# Side-chain changes in a nanobody designed against an Xre family antitoxin

The target was the Xre family antitoxin component of a toxin-antitoxin system.

Target sequence: MKTAFEEYNRIVSSIPDNIRREVDIEMAVSNRIYDLMTQKGLSKAEFARSIGKRPCEITKWLSGQHNFTLSTLAMLSSFFGQPIIIVG

Starting nanobody, numbered sequentially along the chain: DVQLVESGGGLVQPGGSLRLSCAASGRTFSSRAMGWFRQAPGKEREFVVAITGSGITDDAVSLEGRFTISRDNAKNTVYLQINSLRPEDTAVYYCASLRYNILVPGGYAEAYRYWGQGTLVTVSS

A model of the two together, with the target as the first chain:
């Protein structure tokens, strides 16, 4: 529908560029962490326990809207033995 | 904004090779990561390969390295070399661009903001 598509585009274009970039990265990182957790065969609870976190923190991480610190990304990379992001 | 135009698709025989091109418009091509995705009839869109601005790559493990991405920043162009083609590789191939120069391995289409219209590759015996 042209009208619905135009409204979606209007809303998206009104968001500051830096916020759009942040959201895209956050969503991808959440999906990556979910995939790595699943590949290791871990439930959310098992994952949380393995890294000394509570399951509610894992839920927040997997929301697609969490702004990770570099130290958290580094810890997760070490835990999974795989990079979470590649810069460059 | 960025416009992406794929070319080079066509009919090929199994075991053959094909090179796809993606011409990108707009500024800052060299500071954006680029990717290739594909969609076979009746299937979900699938990640193929991606490349950072400087040339660091991430490949879909299931494709066994038969797909090689490269870029020419002077020509604002990304390439996909497809080798040892199989009938299962029949799909529409899409070029896509991130708004930034960070890859998240595994290829997450939701993060790609600019998409081409696709080029069809048909592999038949």
């Amino acid at each position: 529908m042209k009208t619905a598509f135009e409204e979606y585009n209007r809303i998206v274009s009104s968001i500051p560029d830096n916020i759009r970039r942040e959201v895209d990265i956050e969503m991808a990182v959440s999906n990556r962490i979910y995939d790595l957790m699943t590949q290791k065969g871990l439930s959310k609870a098992e994952f949380a326990r393995s890294i000394g976190k509570r399951p509610c923190e894992i839920t927040k991480w997997l929301s697609g809207q969490h702004n990770f610190t570099l130290s958290t990304l580094a810890m997760l990379s070490s835990f999974f033995g795989q990079p979470i992001i590649i810069v460059g | 904004d960025v416009q992406l135009v794929e070319s080079g698709g066509g009919l090929v025989q199994p075991g053959g090779s094909l090179r796809l091109s993606c011409a990108a418009s707009g500024r800052t091509f060299s500071s954006r990561a680029m990717g290739w995705f594909r969609q076979a009839p009746g299937k979900e869109r699938e990640f193929v390969v991606a490349i950072t601005g400087s040339g660091i790559t991430d490949d879909a493990v299931s494709l066994e390295g038969r797909f090689t991405i490269s870029r020419d920043n002077a020509k604002n162009t990304v390439y996909l070399q497809i080798n040892s083609l199989r009938p299962e590789d029949t799909a529409v191939y899409y070029c896509a661009s991130l708004r930034y120069n960070i890859l998240v391995p595994g290829g997450y289409a939701e993060a790609y903001r600019y998409w081409g219209q696709g080029t069809l590759v048909t592999v038949s015996s």

All structures and effects described here came from computational prediction, and none was confirmed by experiment.

## 1. L103I

The change L103I, in the nanobody's CDR3, left predicted affinity about the same. Both leucine and isoleucine formed a backbone-to-backbone hydrogen bond with I86, in a strand of the target. Such a bond does not directly involve the side chain, which probably explains the indifference. The starting design remained the parent sequence.

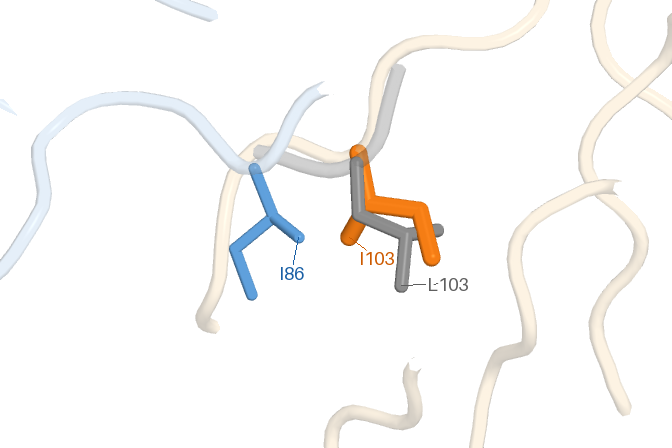
L103I beside target I86, with the old side chain in gray, the new one in orange and target residues in blue. In every panel, a dashed line is a polar contact in that particular model; some don't hold up in repeat predictions, and the text doesn't count them.

## 2. P105V

With P105V in CDR3, the design ranked level with the parent sequence. Proline had rested against target R32 and I86. Valine also reached P83, I84 and I85, and its backbone hydrogen-bonded to R32 and to the backbone of I84. Unlike proline, valine has an amide hydrogen to donate, but the richer contacts brought no evident benefit, and the change was set aside.

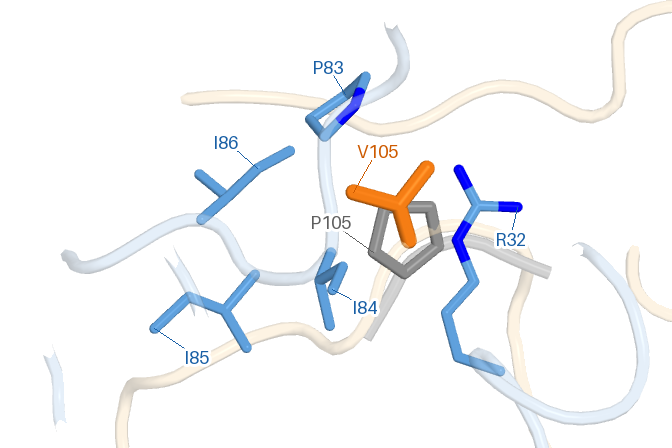
P105V with target R32 and P83 to I86.

## 3. T52V, I102T and Y108H

Combining T52V in CDR2 with I102T and Y108H in CDR3 gave a far poorer predicted binder. In the parent sequence, T52 touched target G88 and I102 lay against I85, while Y108 covered A28, N31 and R32 and hydrogen-bonded to D35. The variant could not be placed reliably on the target. Smaller, more polar residues at 102 and 108 may have weakened the packing, but the three effects could not be separated. None of the changes was kept.

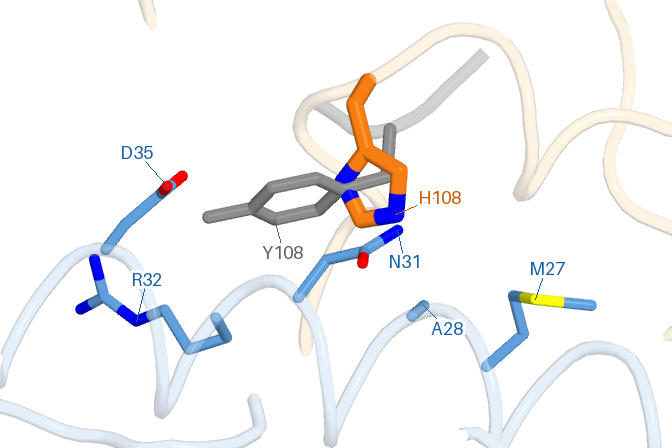
Y108H laid onto the earlier design's pose, with target M27, A28, N31, R32 and D35.

## 4. Y108E

Predicted affinity decreased with Y108E alone. The tyrosine had spread over the target helix around A28, N31 and R32, whereas glutamate yielded no dependable binding geometry. Losing the broad ring and bringing a negative charge near target D35 could both have contributed. Tyrosine was retained.

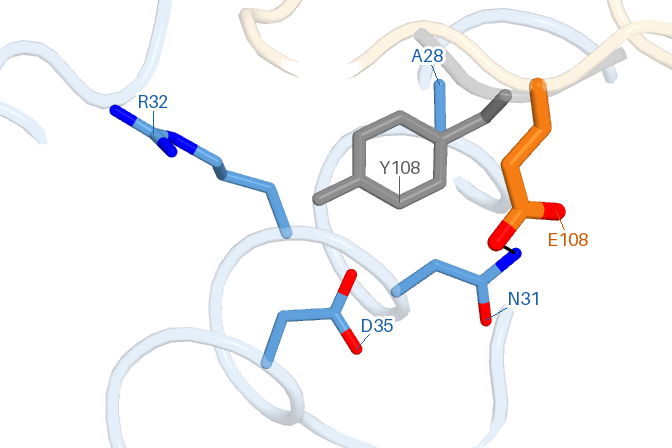
Y108E with target A28, N31, R32 and D35.

## 5. V104A

V104A, in CDR3, was predicted to destabilize the complex severely. Valine had nestled against A28, V29 and R32 on the target helix, and with alanine the nanobody's placement became uncertain. Since the change removed only two methyl groups, close hydrophobic filling of this site appeared to be important. The parent sequence kept V104.

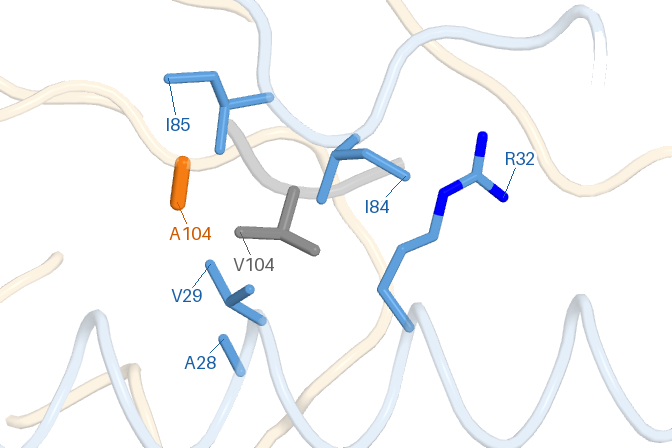
V104A laid onto the earlier design's pose, with target A28, V29, R32, I84 and I85.

## 6. I56K

The predicted effect of I56K, in CDR2, was positive. Isoleucine had leaned on target I86, and lysine preserved that contact while adding a hydrogen bond to the backbone of V87. Its hydrocarbon stem and terminal amine seem well suited to a strand offering both nonpolar side chains and backbone carbonyls. The gain came even though the nanobody's own R32 now lay near the like-charged target R21. This variant became the parent sequence.

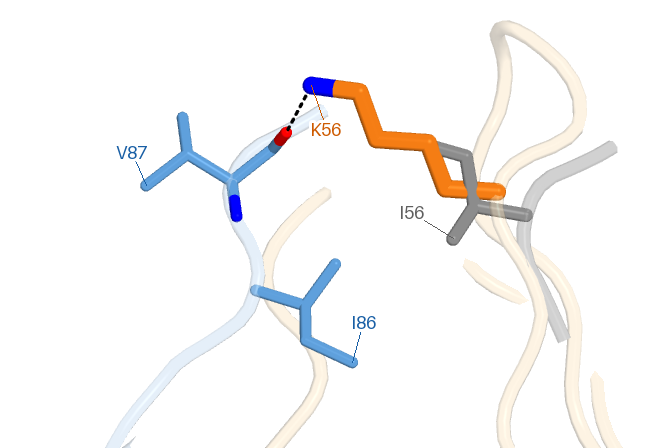
I56K with target I86 and V87.

## 7. R99K and L103F

The CDR3 pair R99K and L103F ranked far lower than the parent sequence. R99 had formed a salt bridge with target D17, lain close to R20, and met R21 through packing and a backbone hydrogen bond. L103 had paired with the backbone of I86. No trustworthy arrangement emerged for the variant. Lysine may not reproduce arginine's reach and hydrogen-bonding geometry, or phenylalanine may have crowded the strand pairing. Neither was tested alone, and both were dropped.

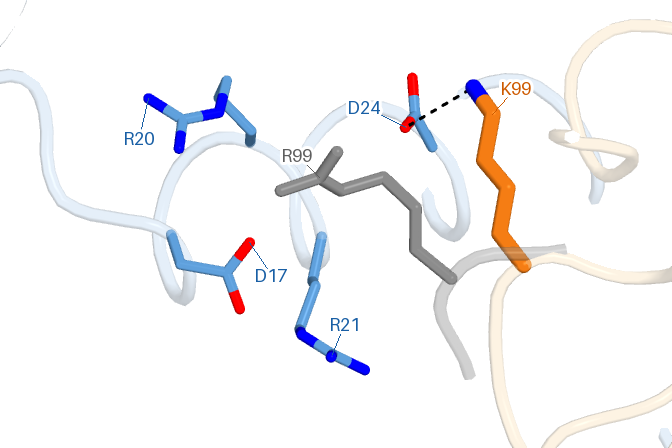
R99K with target D17, R20, R21 and D24.

## 8. L103I

Applied to the parent sequence containing K56, L103I made no appreciable difference to predicted affinity. The backbone bond to target I86 persisted. Nanobody P105 gained contact with target I85, and nanobody R32 no longer sat close to target R21, but these shifts evidently counted for little. Leucine stayed.

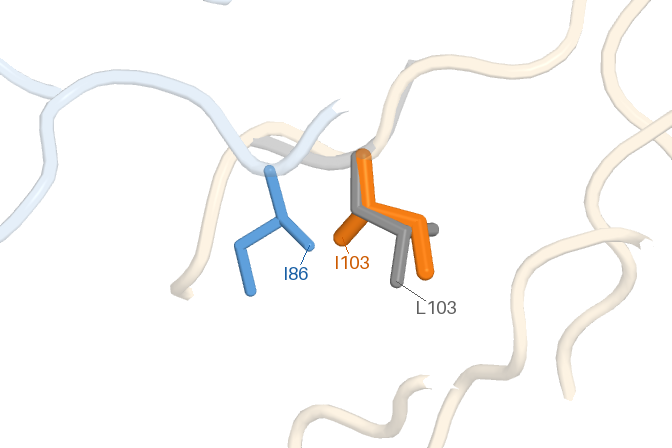
L103I with target I86.

## 9. K56I, I102N and R113Y

Predicted affinity fell sharply when the reversion K56I was joined by I102N and R113Y in CDR3. The changes removed the lysine that bonded to target V87, the isoleucine that lay against I85 and the arginine that formed a salt bridge with D24. The variant had no well-defined position on the target. Because the starting design had tolerated I56, the reversion alone was an unlikely explanation, which left suspicion on 102, 113 or the combination. The parent sequence was unchanged.

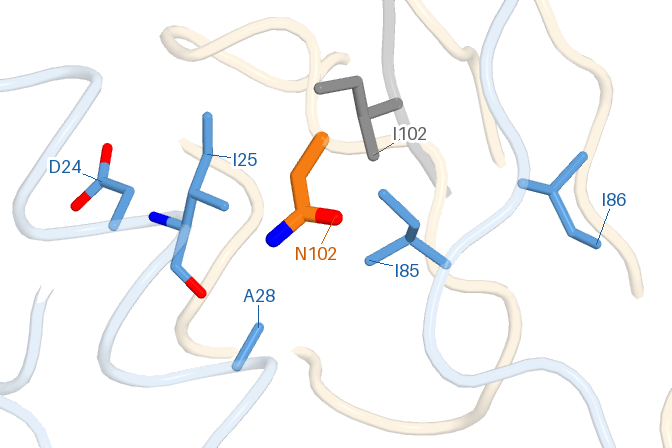
I102N laid onto the earlier design's pose, with target D24, I25, A28, I85 and I86.

## 10. D58Y and I102P

Together, D58Y and I102P had a strongly negative predicted effect, and neither was carried forward. D58, in CDR2, had only grazed target I86, while I102 had rested on I85. The new complex could not be modelled with confidence. Proline might have distorted the backbone next to the strand-pairing residue 103, although the added bulk at 58 could not be excluded as a cause.

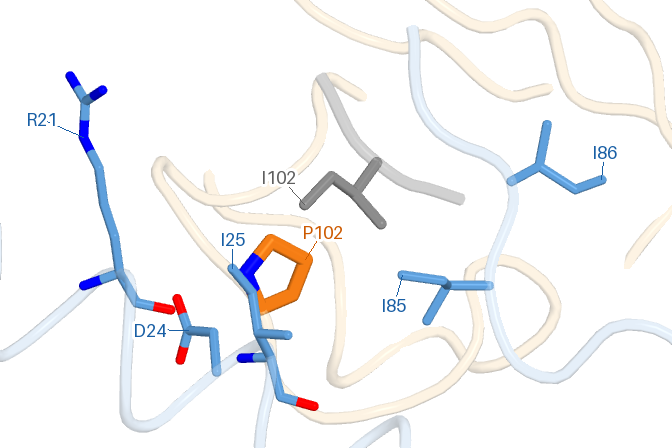
I102P laid onto the earlier design's pose, with target R21, D24, I25, I85 and I86.

## 11. Y100G and P105V

Y100G with P105V, both in CDR3, produced a better predicted binder. Glycine gave up the tyrosine's contacts with target D24 and I25 and merely brushed R21. V105 again extended proline's contacts across P83 to I86 and made backbone hydrogen bonds to R32 and I84. Elsewhere, nanobody R99 gained a salt bridge with target D24, and nanobody E110 touched M27 and hydrogen-bonded to N31. The like-charge approach of nanobody R32 to target R21 disappeared.

Glycine may have let the loop settle differently. However, P105V had been neutral only in an earlier background and Y100G was never tested alone, so the gain could be assigned only to the pair. Both entered the parent sequence.

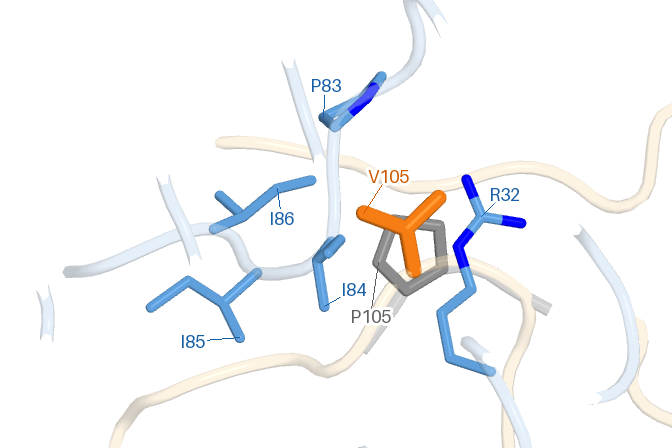
P105V with target R32 and P83 to I86.

## 12. V104D

The V104D variant ranked far lower and was discarded. Valine's fit against target A28, V29 and R32 gave way to an unresolved binding mode. Burying a carboxylate beside nonpolar residues is costly, and the nearby target R32 apparently did not compensate. Taken with V104A, this suggested that the site needs both sufficient bulk and hydrophobic character.

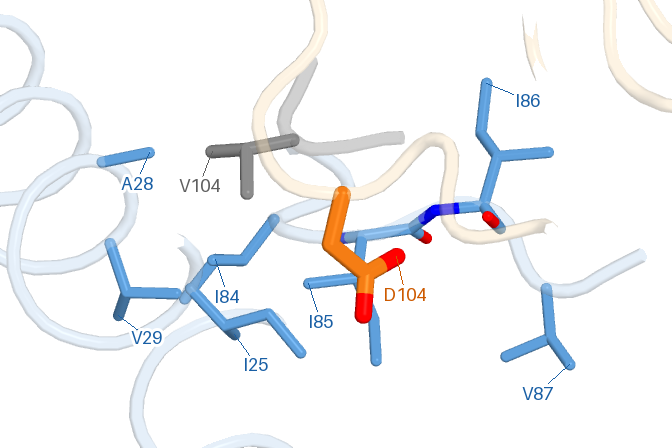
V104D laid onto the earlier design's pose, with target I25, A28, V29 and I84 to V87.

## 13. V105A and Y108S

Introducing V105A and Y108S was predicted to destabilize the complex greatly. A105 kept the backbone hydrogen bonds to target R32 and I84, but its packing shrank to P83. S108 lost the tyrosine's coverage of the helix and its bond to D35, and scarcely reached N31. A new contact between nanobody D58 and target I86 did not make up the difference. Backbone bonds thus seemed insufficient without side-chain packing, though each change's share was unknown. Neither was retained.

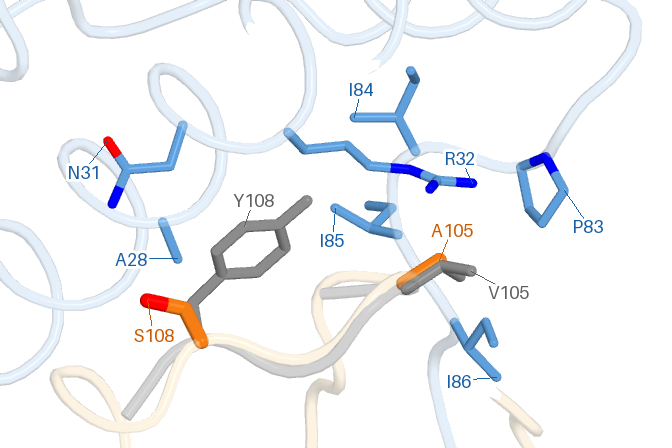
V105A and Y108S with target A28, N31, R32 and P83 to I86.

## 14. L103I and Y108W

The predicted effect of L103I with Y108W was roughly neutral. I103 maintained the backbone bond to target I86. Tryptophan lay against A28, N31 and D35 but lacked the tyrosine's hydrogen bond to D35 and its contact with R32. Nanobody V105 also lost its backbone bond to target R32. A large aromatic surface therefore appeared to matter more at 108 than the hydroxyl group. The parent sequence stood.

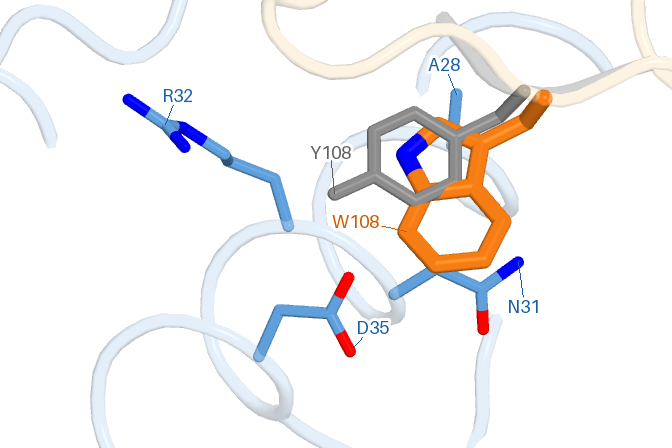
Y108W with target A28, N31, R32 and D35.

## 15. L103I

On its own in the parent sequence containing G100 and V105, L103I ranked neither higher nor lower. The backbone pairing with target I86 was the same for both residues, consistent with their being interchangeable here. The change was not adopted.

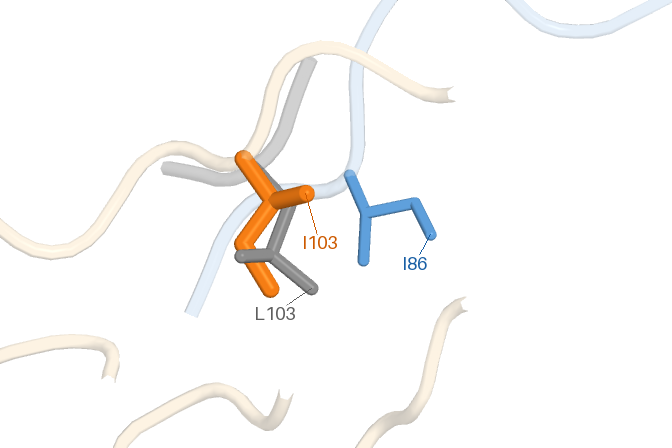
L103I with target I86.

## 16. L103I, Y108W and E110G

Predicted affinity increased when L103I and Y108W were combined with E110G in CDR3. I103 kept the bond to target I86. Glycine gave up the glutamate's contact with M27 and its hydrogen bond to N31, making no stable contact itself. W108 now covered M27, A28 and N31, instead of the tyrosine's patch extending to R32 and D35.

The same design without E110G had been neutral in step 14, so that change made the difference in this background. Removing the glutamate may have freed room for the tryptophan against M27. All three changes were kept.

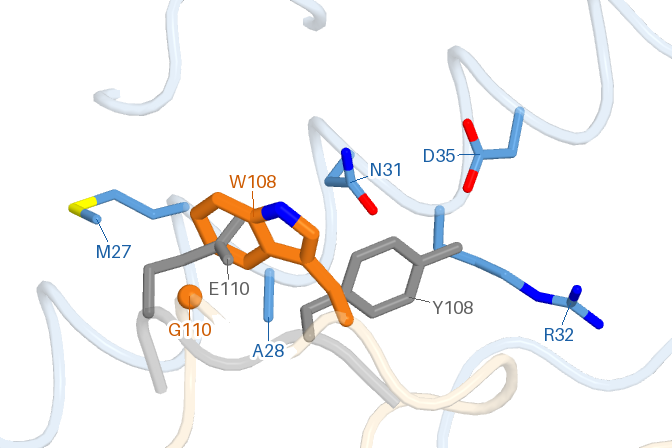
Y108W and E110G with target M27, A28, N31, R32 and D35.

## The resulting design and what the target favors

The design from step 16 was the best overall. It carried I56K, Y100G, L103I, P105V, Y108W and E110G, had a confidently modelled interface and was a far better predicted binder than the starting nanobody.

Final sequence: DVQLVESGGGLVQPGGSLRLSCAASGRTFSSRAMGWFRQAPGKEREFVVAITGSGKTDDAVSLEGRFTISRDNAKNTVYLQINSLRPEDTAVYYCASLRGNIIVVGGWAGAYRYWGQGTLVTVSS

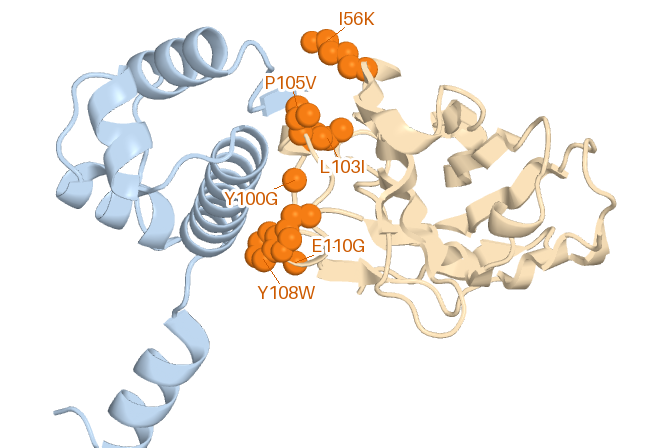
The whole final complex, with the target in pale blue, the nanobody in pale orange and the side chains that differ from the start as orange spheres.

The predictions favored a binder that gripped both the target's helical face and its C-terminal segment. Along that segment, nanobody S54 and N101 bonded to the backbone of G88, residue 103 to I86 and V105 to I84, with T52 resting against G88. Leucine and isoleucine served equally at 103. Lysine was preferred to isoleucine at 56, where it could touch target I86 and bond to V87.

On the helical face, the clearest preference was for valine at 104, against target A28, V29 and R32, with a large aromatic residue at 108. Tryptophan there did best alongside glycine at 110, and glycine at 100 was favored together with valine at 105. The best design also retained I102 against target I25 and I85, and R99 and R113 in salt bridges with D24. Replacements at these three positions always ranked far lower, though always in company with other changes.

The predictions argued against shrinking or charging position 104, placing an acid at 108, or cutting back 105 and 108 together. With less certainty, they also disfavored polar residues or proline at 102.